# Mutations at an antibody interface with a YCII-related domain

The target, a YCII-related domain-containing protein: MTVFAVEYVYAANSTETRNEVRPAHREWTGSLAQDGVIVASGPYGDGAGALLIFAASDEAALNSILKQDPFAAAGVIAGTRITEWSPVTGMLAGLAA

The starting antibody Fv, heavy and light variable domains: VH: QVQLVQSGAEVKKPGSSVKVSCKASGGSISFGKISWVRQAPGQGLEWMGWIVLVADLINYAQKFQGRVIITADESSNTAYMELNSLKSEDTAVYYCAKAREPSPSTGYKESTGGLAIWGQGTMVTVSS VL: DIVLTQTPLSLPVSLGDQASISCRSSQSVLNSDGNNYLHWYLQKPGQSPKLLIYKASNRASGVPDRFSGSGSGTDFTLKISRVEAEDLGVYFCSQNVTIYTATFGAGTKLELK

In silico complex, binder last:
């Protein structure tokens, strides 16, 4: 399976909107976790972004998944960085095999 | 609302194969987990495996490992379950099923948990 | 594999009775996210299963409030406060505490006396 690291950069002054949308966002991430599509996800400690670890067949498939995020629809994501990731050490070692 | 419509009933001989189709409408077969469950006459439900096409994830119940092949085709919006080397004990109704996808119209709540959407079932009879 | 044991296997009732069905899991179905991944289904004769309760206690959309689920870890109960004719059929519990596999209980047939 192919694994991607997805980093969100949240829009400036988006905290209130993110708080309002967060329940829907968490239901969305929870559904993908049940499917095995999200391996892990969570906000960075500084509140300025998030890291999400995805399984997807390719980057095009991943982009189609990401469009469904309630945060995307709410306009609170200023930037997204997608990087294929091959964890080799730790509890997730071999995930991308 | 997503609906799952399965192929028609089949009568098969021992040693042959069957391929059951599960066509989605009102949503994409690519998103979410499509599970396959069977039920022998008068018996309970038995999980066979699942596919998540958008992530190329597939898993099979150990009992069926080596005999079952689960696939999906995005262009036809259809999932498939093929069971090989059929025996009389494979006589059953075969279901595809999935959870609801998260959406504003459902309040996002039902997307985590059980199988809310089921196909109508496909009877497969294996007899000599 | 996690084995689900349902009791009773057959439950004869009169319409209007309260009914209670038990599901016991051989291992905990409580996930580290705090949710119990145990679900209840009703299968009426000649029909596909219908989801009634998800994650132990949540009613699925369109399910009447006479159905309730409770329990945590290994012991779970489905209750019907006043049985109606449309409630007759076979009730299954199911678990998917991990994303990899699922199992079903053997079923409880709710039928008229």
């Amino acid at each position: 399976m192919t694994v991607f690291a997805v980093e969100y950069v949240y829009a400036a002054n988006s905290t209130e909107t993110r708080n309002e949308v967060r329940p829907a966002h968490r239901e969305w991430t929870g559904s993908l976790a049940q499917d095995g599509v999200i391996v892990a996800s969570g906000p960075y400690g500084d509140g300025a972004g998030a890291l999400l670890i995805f399984a997807a067949s390719d980057e095009a498939a991943l982009n189609s998944i990401l469009k469904q995020d309630p945060f995307a629809a709410a306009g609170v994501i200023a930037g997204t960085r997608i990087t294929e990731w091959s964890p080799v050490t730790g509890m997730l070692a071999g995930l991308a095999a | 609302q997503v609906q799952l419509v399965q192929s028609g009933a089949e009568v098969k001989k021992p040693g042959s194969s069957v391929k059951v189709s599960c066509k989605a409408s009102g949503g994409s077969i690519s998103f979410g987990k499509i599970s396959w469950v069977r039920q022998a006459p008068g018996q309970g439900l038995e999980w066979m495996g699942w596919i998540v096409l958008v992530a190329d994830l597939i898993n099979y119940a150990q009992k069926f490992q080596g005999r079952v092949i689960i696939t999906a085709d995005e262009s036809s919006n259809t999932a498939y379950m093929e069971l090989n080397s059929l025996k009389s004990e494979d006589t059953a109704v075969y279901y595809c099923a999935k959870a609801r996808e998260p959406s504003p119209s459902t309040g996002y709540k039902e997307s985590t948990g059980g199988l809310a959407i089921w196909g109508q079932g496909t009877m497969v009879t294996v007899s000599s | 594999d996690i084995v689900l044991t349902q009791t009773p296997l057959s439950l004869p009732v009169s319409l209007g009775d309260q009914a209670s069905i038990s599901c016991r899991s051989s291992q905990s179905v409580l996930n580290s996210d705090g949710n119990n991944y145990l679900h209840w289904y009703l299968q009426k004769p000649g029909q596909s299963p219908k989801l009634l309760i998800y994650k132990a206690s949540n009613r699925a959309s369109g399910v009447p409030d006479r159905f309730s689920g409770s329990g945590s870890g290994t012991d779970f109960t489905l209750k019907i406060s006043r049985v109606e004719a449309e409630d007759l059929g076979v009730y299954f519990c199911s678990q998917n505490v991990t994303i990899y596999t699922a199992t079903f209980g053997a079923g409880t047939k709710l039928e008229l006396k």

The site comprised a helical stretch from target A24 to D35, the adjoining G36 and V37, the segment A55 to S57, a second helical patch from A61 to P70, and M1. Antibody residues are labelled heavy or light and numbered sequentially along each chain. All structures and binding effects described here were computed, and none was measured. Each round mutated the incumbent, the best design up to that point, and was compared with it.

## Heavy CDR3 and CDR2

Round 1 combined heavy R100K and Y108W. Heavy R100 had no stable contact with the target, while heavy Y108 lay against target A24, E27 and P70. The pair was predicted to be helpful, and both mutations entered the incumbent. Heavy K100 also stayed clear of the target, but the tryptophan reached target E27, W28, S31 and Q68. Its broader ring may have covered the helical surface better, although neighbouring CDR3 residues lost contacts with target W28, G30 and S31, and neither mutation was tested alone.

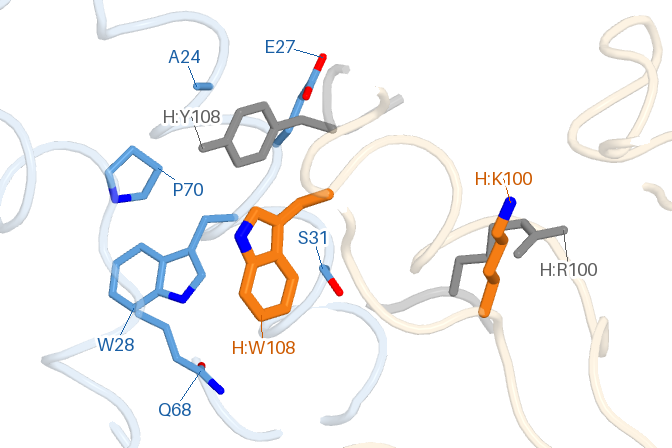
Heavy Y108W and R100K are shown with target A24, E27, W28, S31, Q68 and P70, with old side chains gray, new ones orange and target residues blue. Here and below, any dashes link polar atoms that lie close in one sampled model; the discussion ignores those that don't recur across predictions.

Round 2 introduced heavy L57D, replacing a CDR2 leucine that rested on target M1, G36 and A55. This was predicted to be very harmful. The complex could not be modelled reliably, so no new contacts could be assigned. A short, charged carboxylate was probably a poor match for this largely nonpolar patch.

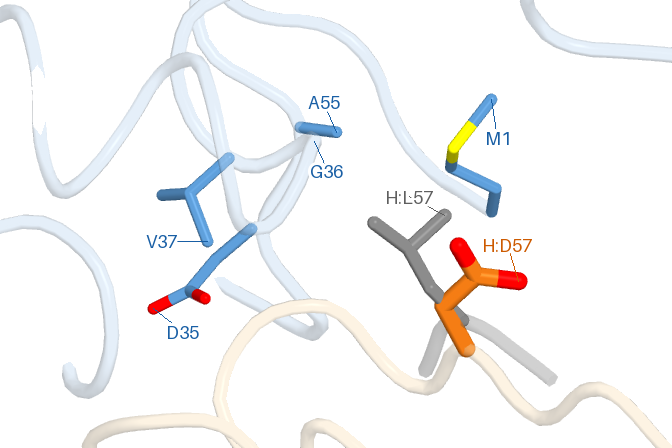
Heavy L57D is shown with target M1, D35, G36, V37 and A55.

In round 3, heavy L57R changed the same leucine, and heavy W108Y restored tyrosine where the indole had met target E27, W28, S31 and Q68. The combination was predicted to be harmful. Arginine kept target M1 and G36 and hydrogen-bonded to the G36 backbone, but lost target A55. Tyrosine returned to target A24, E27 and P70. Reduced nonpolar contact at either position could have been responsible.

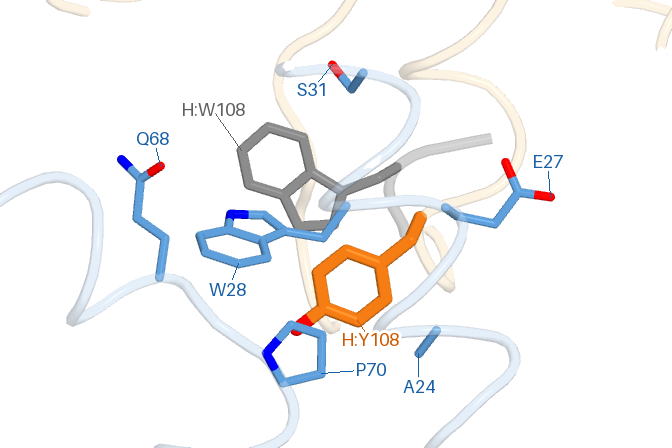
Heavy W108Y is shown with target A24, E27, W28, S31, Q68 and P70.

## Contacts along the target helix from E27 to D35

Round 4 paired heavy K109R with light I99T. The lysine had only grazed target E27, and the isoleucine had leaned on target Q34. Predicted to be harmless but no improvement, the pair was not retained. Heavy R109 formed a salt bridge with target E27, and light T99 exchanged the Q34 contact for a hydrogen bond to the target A33 backbone. These polar interactions may have gained little over contact with water, or the two mutations may have offset each other.

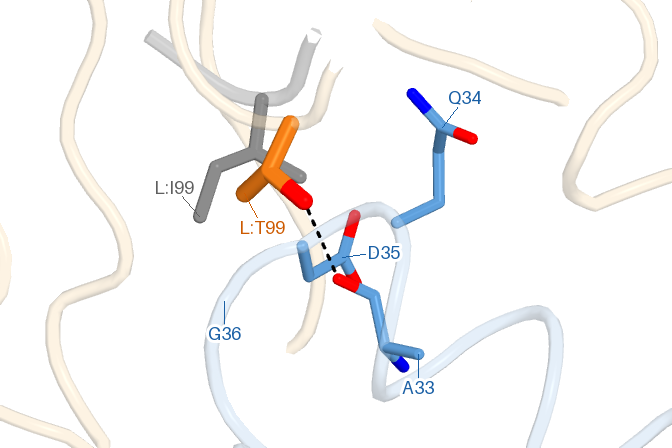
Light I99T is shown with target A33, Q34, D35 and G36.

Heavy G32L, in round 5, added a side chain to a CDR1 glycine that had been in marginal contact with target D35. The mutation was predicted to be harmful. Leucine found no lasting partner on the target. So small a change in contacts did not explain the result, but glycine may have permitted a backbone shape or close fit needed by the adjacent heavy F31 and K33.

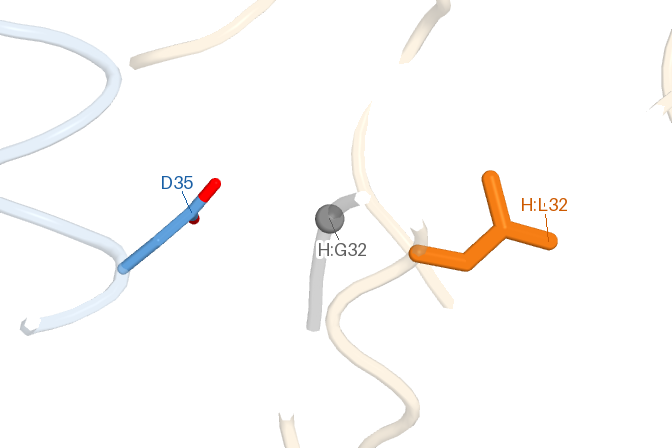
Heavy G32L is shown with target D35.

Round 6 replaced that glycine through heavy G32N and added heavy T112V, at a threonine lying against target S31. Together they were predicted to be harmful. Asparagine made no persistent target contact, while valine, similar in shape to threonine, kept target S31. Round 5 made loss of the glycine a plausible cause, though a cost from removing the threonine hydroxyl could not be excluded.

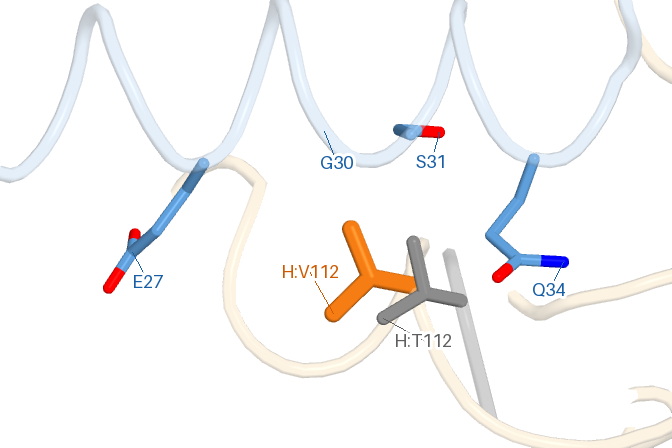
Heavy T112V is shown with target E27, G30, S31 and Q34.

In round 7, heavy G32A put a methyl group on the glycine near target D35, and light Y37A removed a ring that had rested against target Q34. The prediction was again that the pair would be harmful. Neither alanine engaged the target steadily, and heavy V52 lost its contact with target D35. Both an altered heavy CDR1 and an uncovered target Q34 could have contributed.

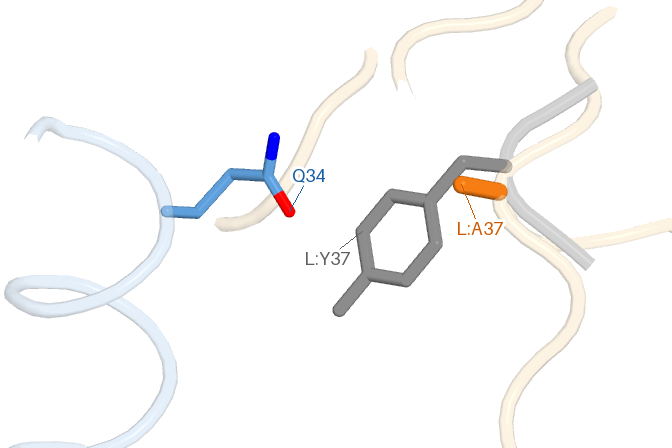
Light Y37A is shown with target Q34.

Round 8 tested heavy T112S alone, trimming the threonine that touched target S31. It was predicted to be harmless, with no clear gain, and the incumbent stood. Serine preserved the contact, and the backbone hydrogen bond between heavy S111 and target S31 returned. The threonine methyl group therefore seemed dispensable.

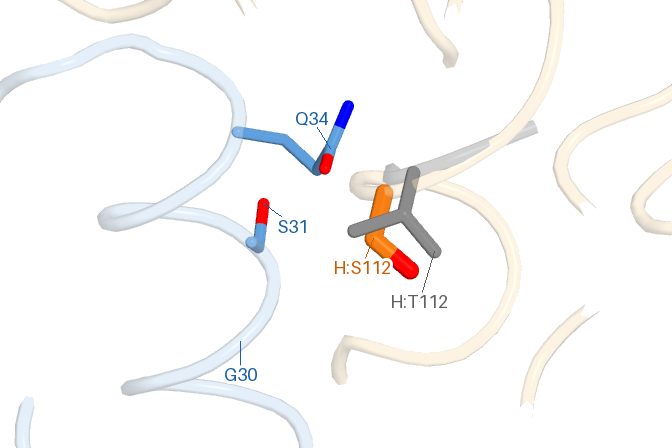
Heavy T112S is shown with target G30, S31 and Q34.

## Heavy CDR2 and its neighbouring loops

Round 9 combined heavy G32A, at the glycine bordering target D35, with heavy A55V, at an alanine that sat against the target's own A55. This pair was predicted to be severely harmful. No dependable binding arrangement emerged. The branched valine may have crowded a close approach to the target strand, but its effect could not be separated from that of losing the glycine.

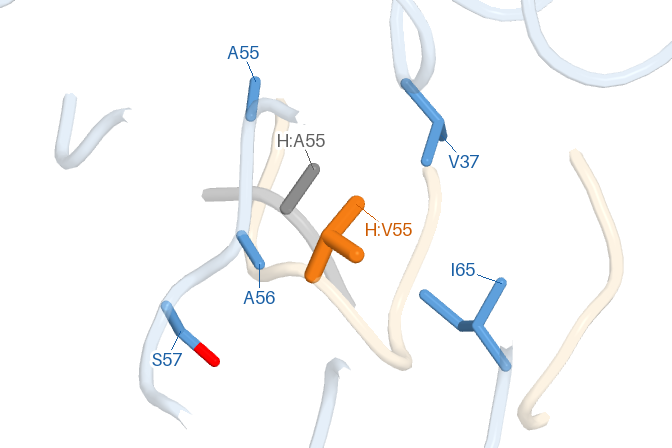
Heavy A55V is shown with target V37, A55, A56, S57 and I65.

Round 10 made heavy W108H, exchanging the tryptophan that spanned target E27, W28, S31 and Q68. On its own, this mutation was predicted to be harmful. Histidine merely brushed target A24. The smaller, more polar ring apparently could not cover the same surface, which supported the value of a large aromatic residue here.

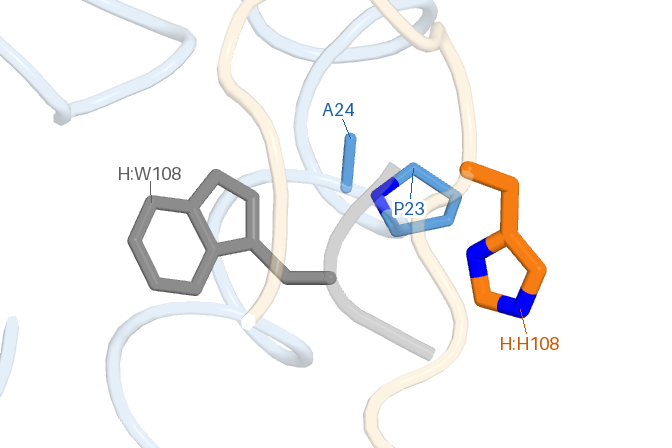
Heavy W108H is shown with target P23 and A24, with the old binder laid onto the new pose.

Heavy L53Q and L57Y made up round 11. The first leucine had lightly touched target S57, and the second had covered target M1, G36 and A55. The two together were predicted to be very harmful. Glutamine remained at the edge of target S57, and tyrosine kept target M1 and G36 but, like arginine earlier, missed A55. Leucine may have fitted this patch particularly well, although the modest contact changes left the size of the penalty unexplained, and heavy L53Q might have disturbed the loop itself.

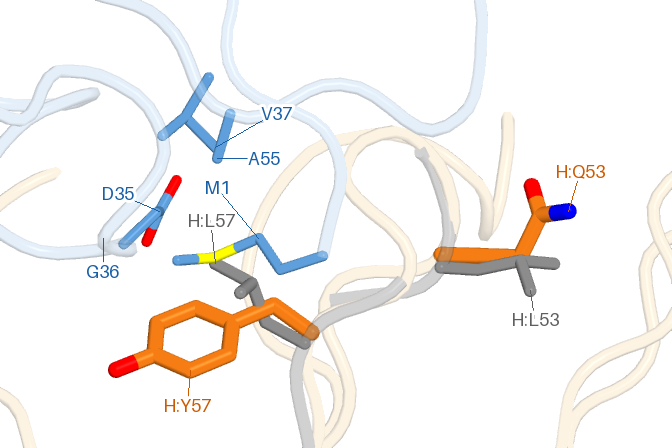
Heavy L57Y and L53Q are shown with target M1, D35, G36, V37 and A55.

Round 12 joined heavy D56S, at an aspartate beside target S57, to light Y37G, at the tyrosine against target Q34. The outcome was predicted to be harmful. Heavy S56 made side-chain and backbone hydrogen bonds with target S57, and heavy L53 gained a backbone bond to it, but light G37 no longer held target Q34. Removal of the ring may have outweighed the added bonds, though the serine was never assessed separately.

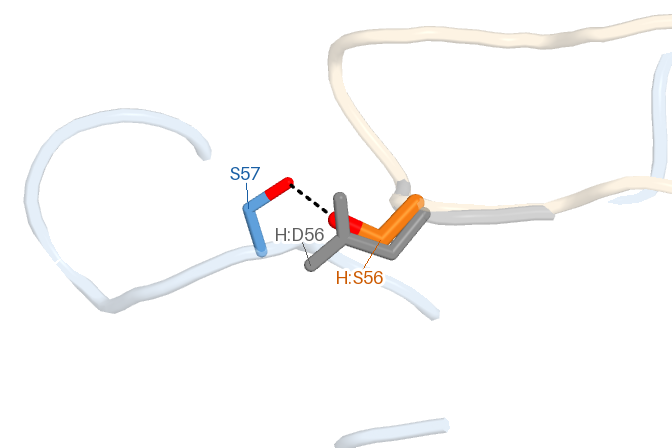
Heavy D56S is shown with target S57.

## Heavy CDR3 and CDR1 around target D35

Round 13 introduced heavy A99K at the base of CDR3, where alanine had made no stable target contact. The mutation was predicted to be helpful and was carried into the incumbent. Lysine reached target S31, hydrogen-bonded to it and formed a salt bridge with target D35. Heavy P102, S111 and T112 regained their contacts with target W28, S31 and G30, respectively, while heavy W108 left target W28. The long, positive side chain probably both complemented the aspartate and helped seat the loop along the helix.

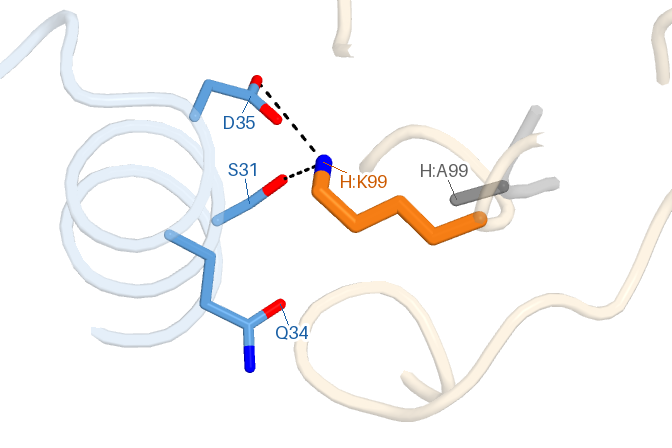
Heavy A99K is shown with target S31, Q34 and D35.

In round 14, heavy K99Q replaced the lysine linked to target S31 and D35, and light Y37S shortened the tyrosine at target Q34. This combination was predicted to be strongly harmful. Glutamine hydrogen-bonded to target D35 but supplied neither the salt bridge nor the S31 contacts, and serine scarcely reached target Q34. Heavy F31 lost target I65 and Q68, even as heavy W108 gained target W28, S31 and Q68. The missing charge and missing ring may both have contributed to this rearrangement.

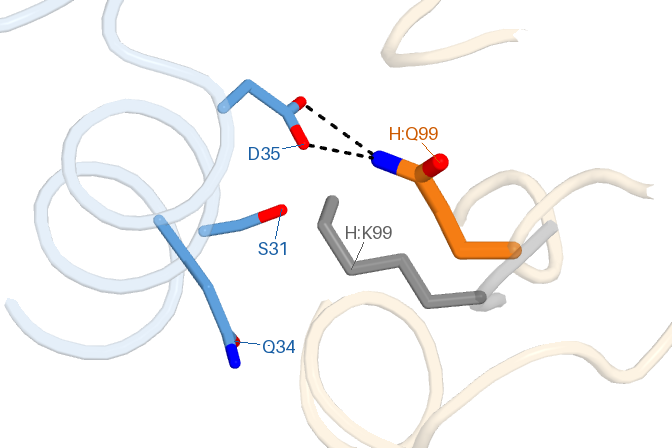
Heavy K99Q is shown with target S31, Q34 and D35.

Round 15 applied heavy F31V and G32N. The phenylalanine had lain across target S64, I65 and Q68, and the glycine had skirted target D35. The pair was predicted to be very harmful. Valine made only faint contact with target D35 and I65, asparagine had no stable partner, and heavy W108 regained target W28. Valine was probably too short to cover the second helical patch, and replacing the glycine may have added to the loss.

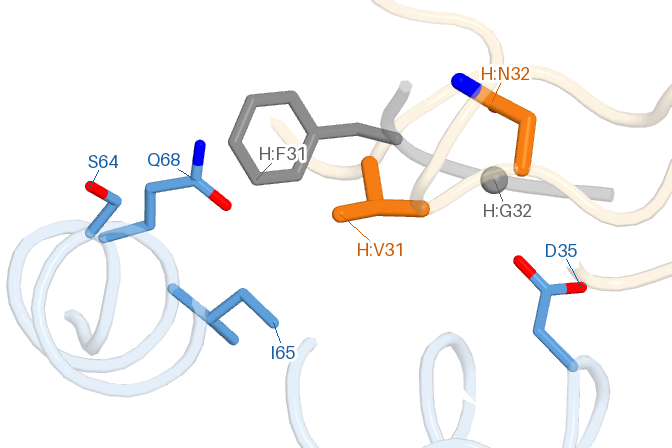
Heavy F31V and G32N are shown with target D35, S64, I65 and Q68.

## The final interface

The best design was the round 13 incumbent, carrying heavy A99K, R100K and Y108W. Its modelled interface was confident, and it was predicted to be far better than the starting antibody.

Final sequence: VH: QVQLVQSGAEVKKPGSSVKVSCKASGGSISFGKISWVRQAPGQGLEWMGWIVLVADLINYAQKFQGRVIITADESSNTAYMELNSLKSEDTAVYYCAKKKEPSPSTGWKESTGGLAIWGQGTMVTVSS VL: DIVLTQTPLSLPVSLGDQASISCRSSQSVLNSDGNNYLHWYLQKPGQSPKLLIYKASNRASGVPDRFSGSGSGTDFTLKISRVEAEDLGVYFCSQNVTIYTATFGAGTKLELK

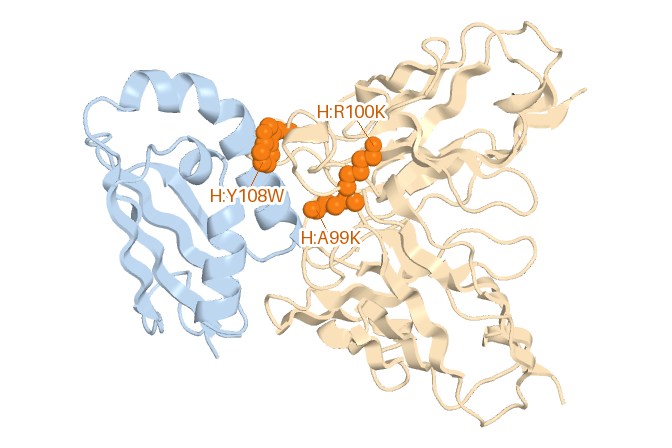
The whole final complex is shown with the target pale blue, the binder pale orange and side chains that differ from the start as orange spheres.

The predictions favored a long, positive side chain at heavy 99, facing target S31 and D35, and a large aromatic at heavy 108, where tryptophan finally lay on target A24, E27 and P70. They also favored keeping heavy F31 against target S64, I65 and Q68, heavy L57 against target M1, G36 and A55, and light Y37 against target Q34, although the evidence for F31 and Y37 came only from paired mutations. Heavy K33 at target Q34 and D35, and heavy V54 at target S57, A61 and I65, contributed hydrogen bonds and close contact but were never varied. Heavy 112 accepted threonine or serine.

The changes to avoid, by these predictions, were a side chain at heavy G32, a negative charge at heavy 57, smaller residues in place of the contacting aromatics and, less certainly, extra bulk at heavy A55. Added hydrogen bonds or salt bridges did not by themselves ensure better predicted binding, and the favored design gained its polar contacts while preserving the nonpolar ones around them.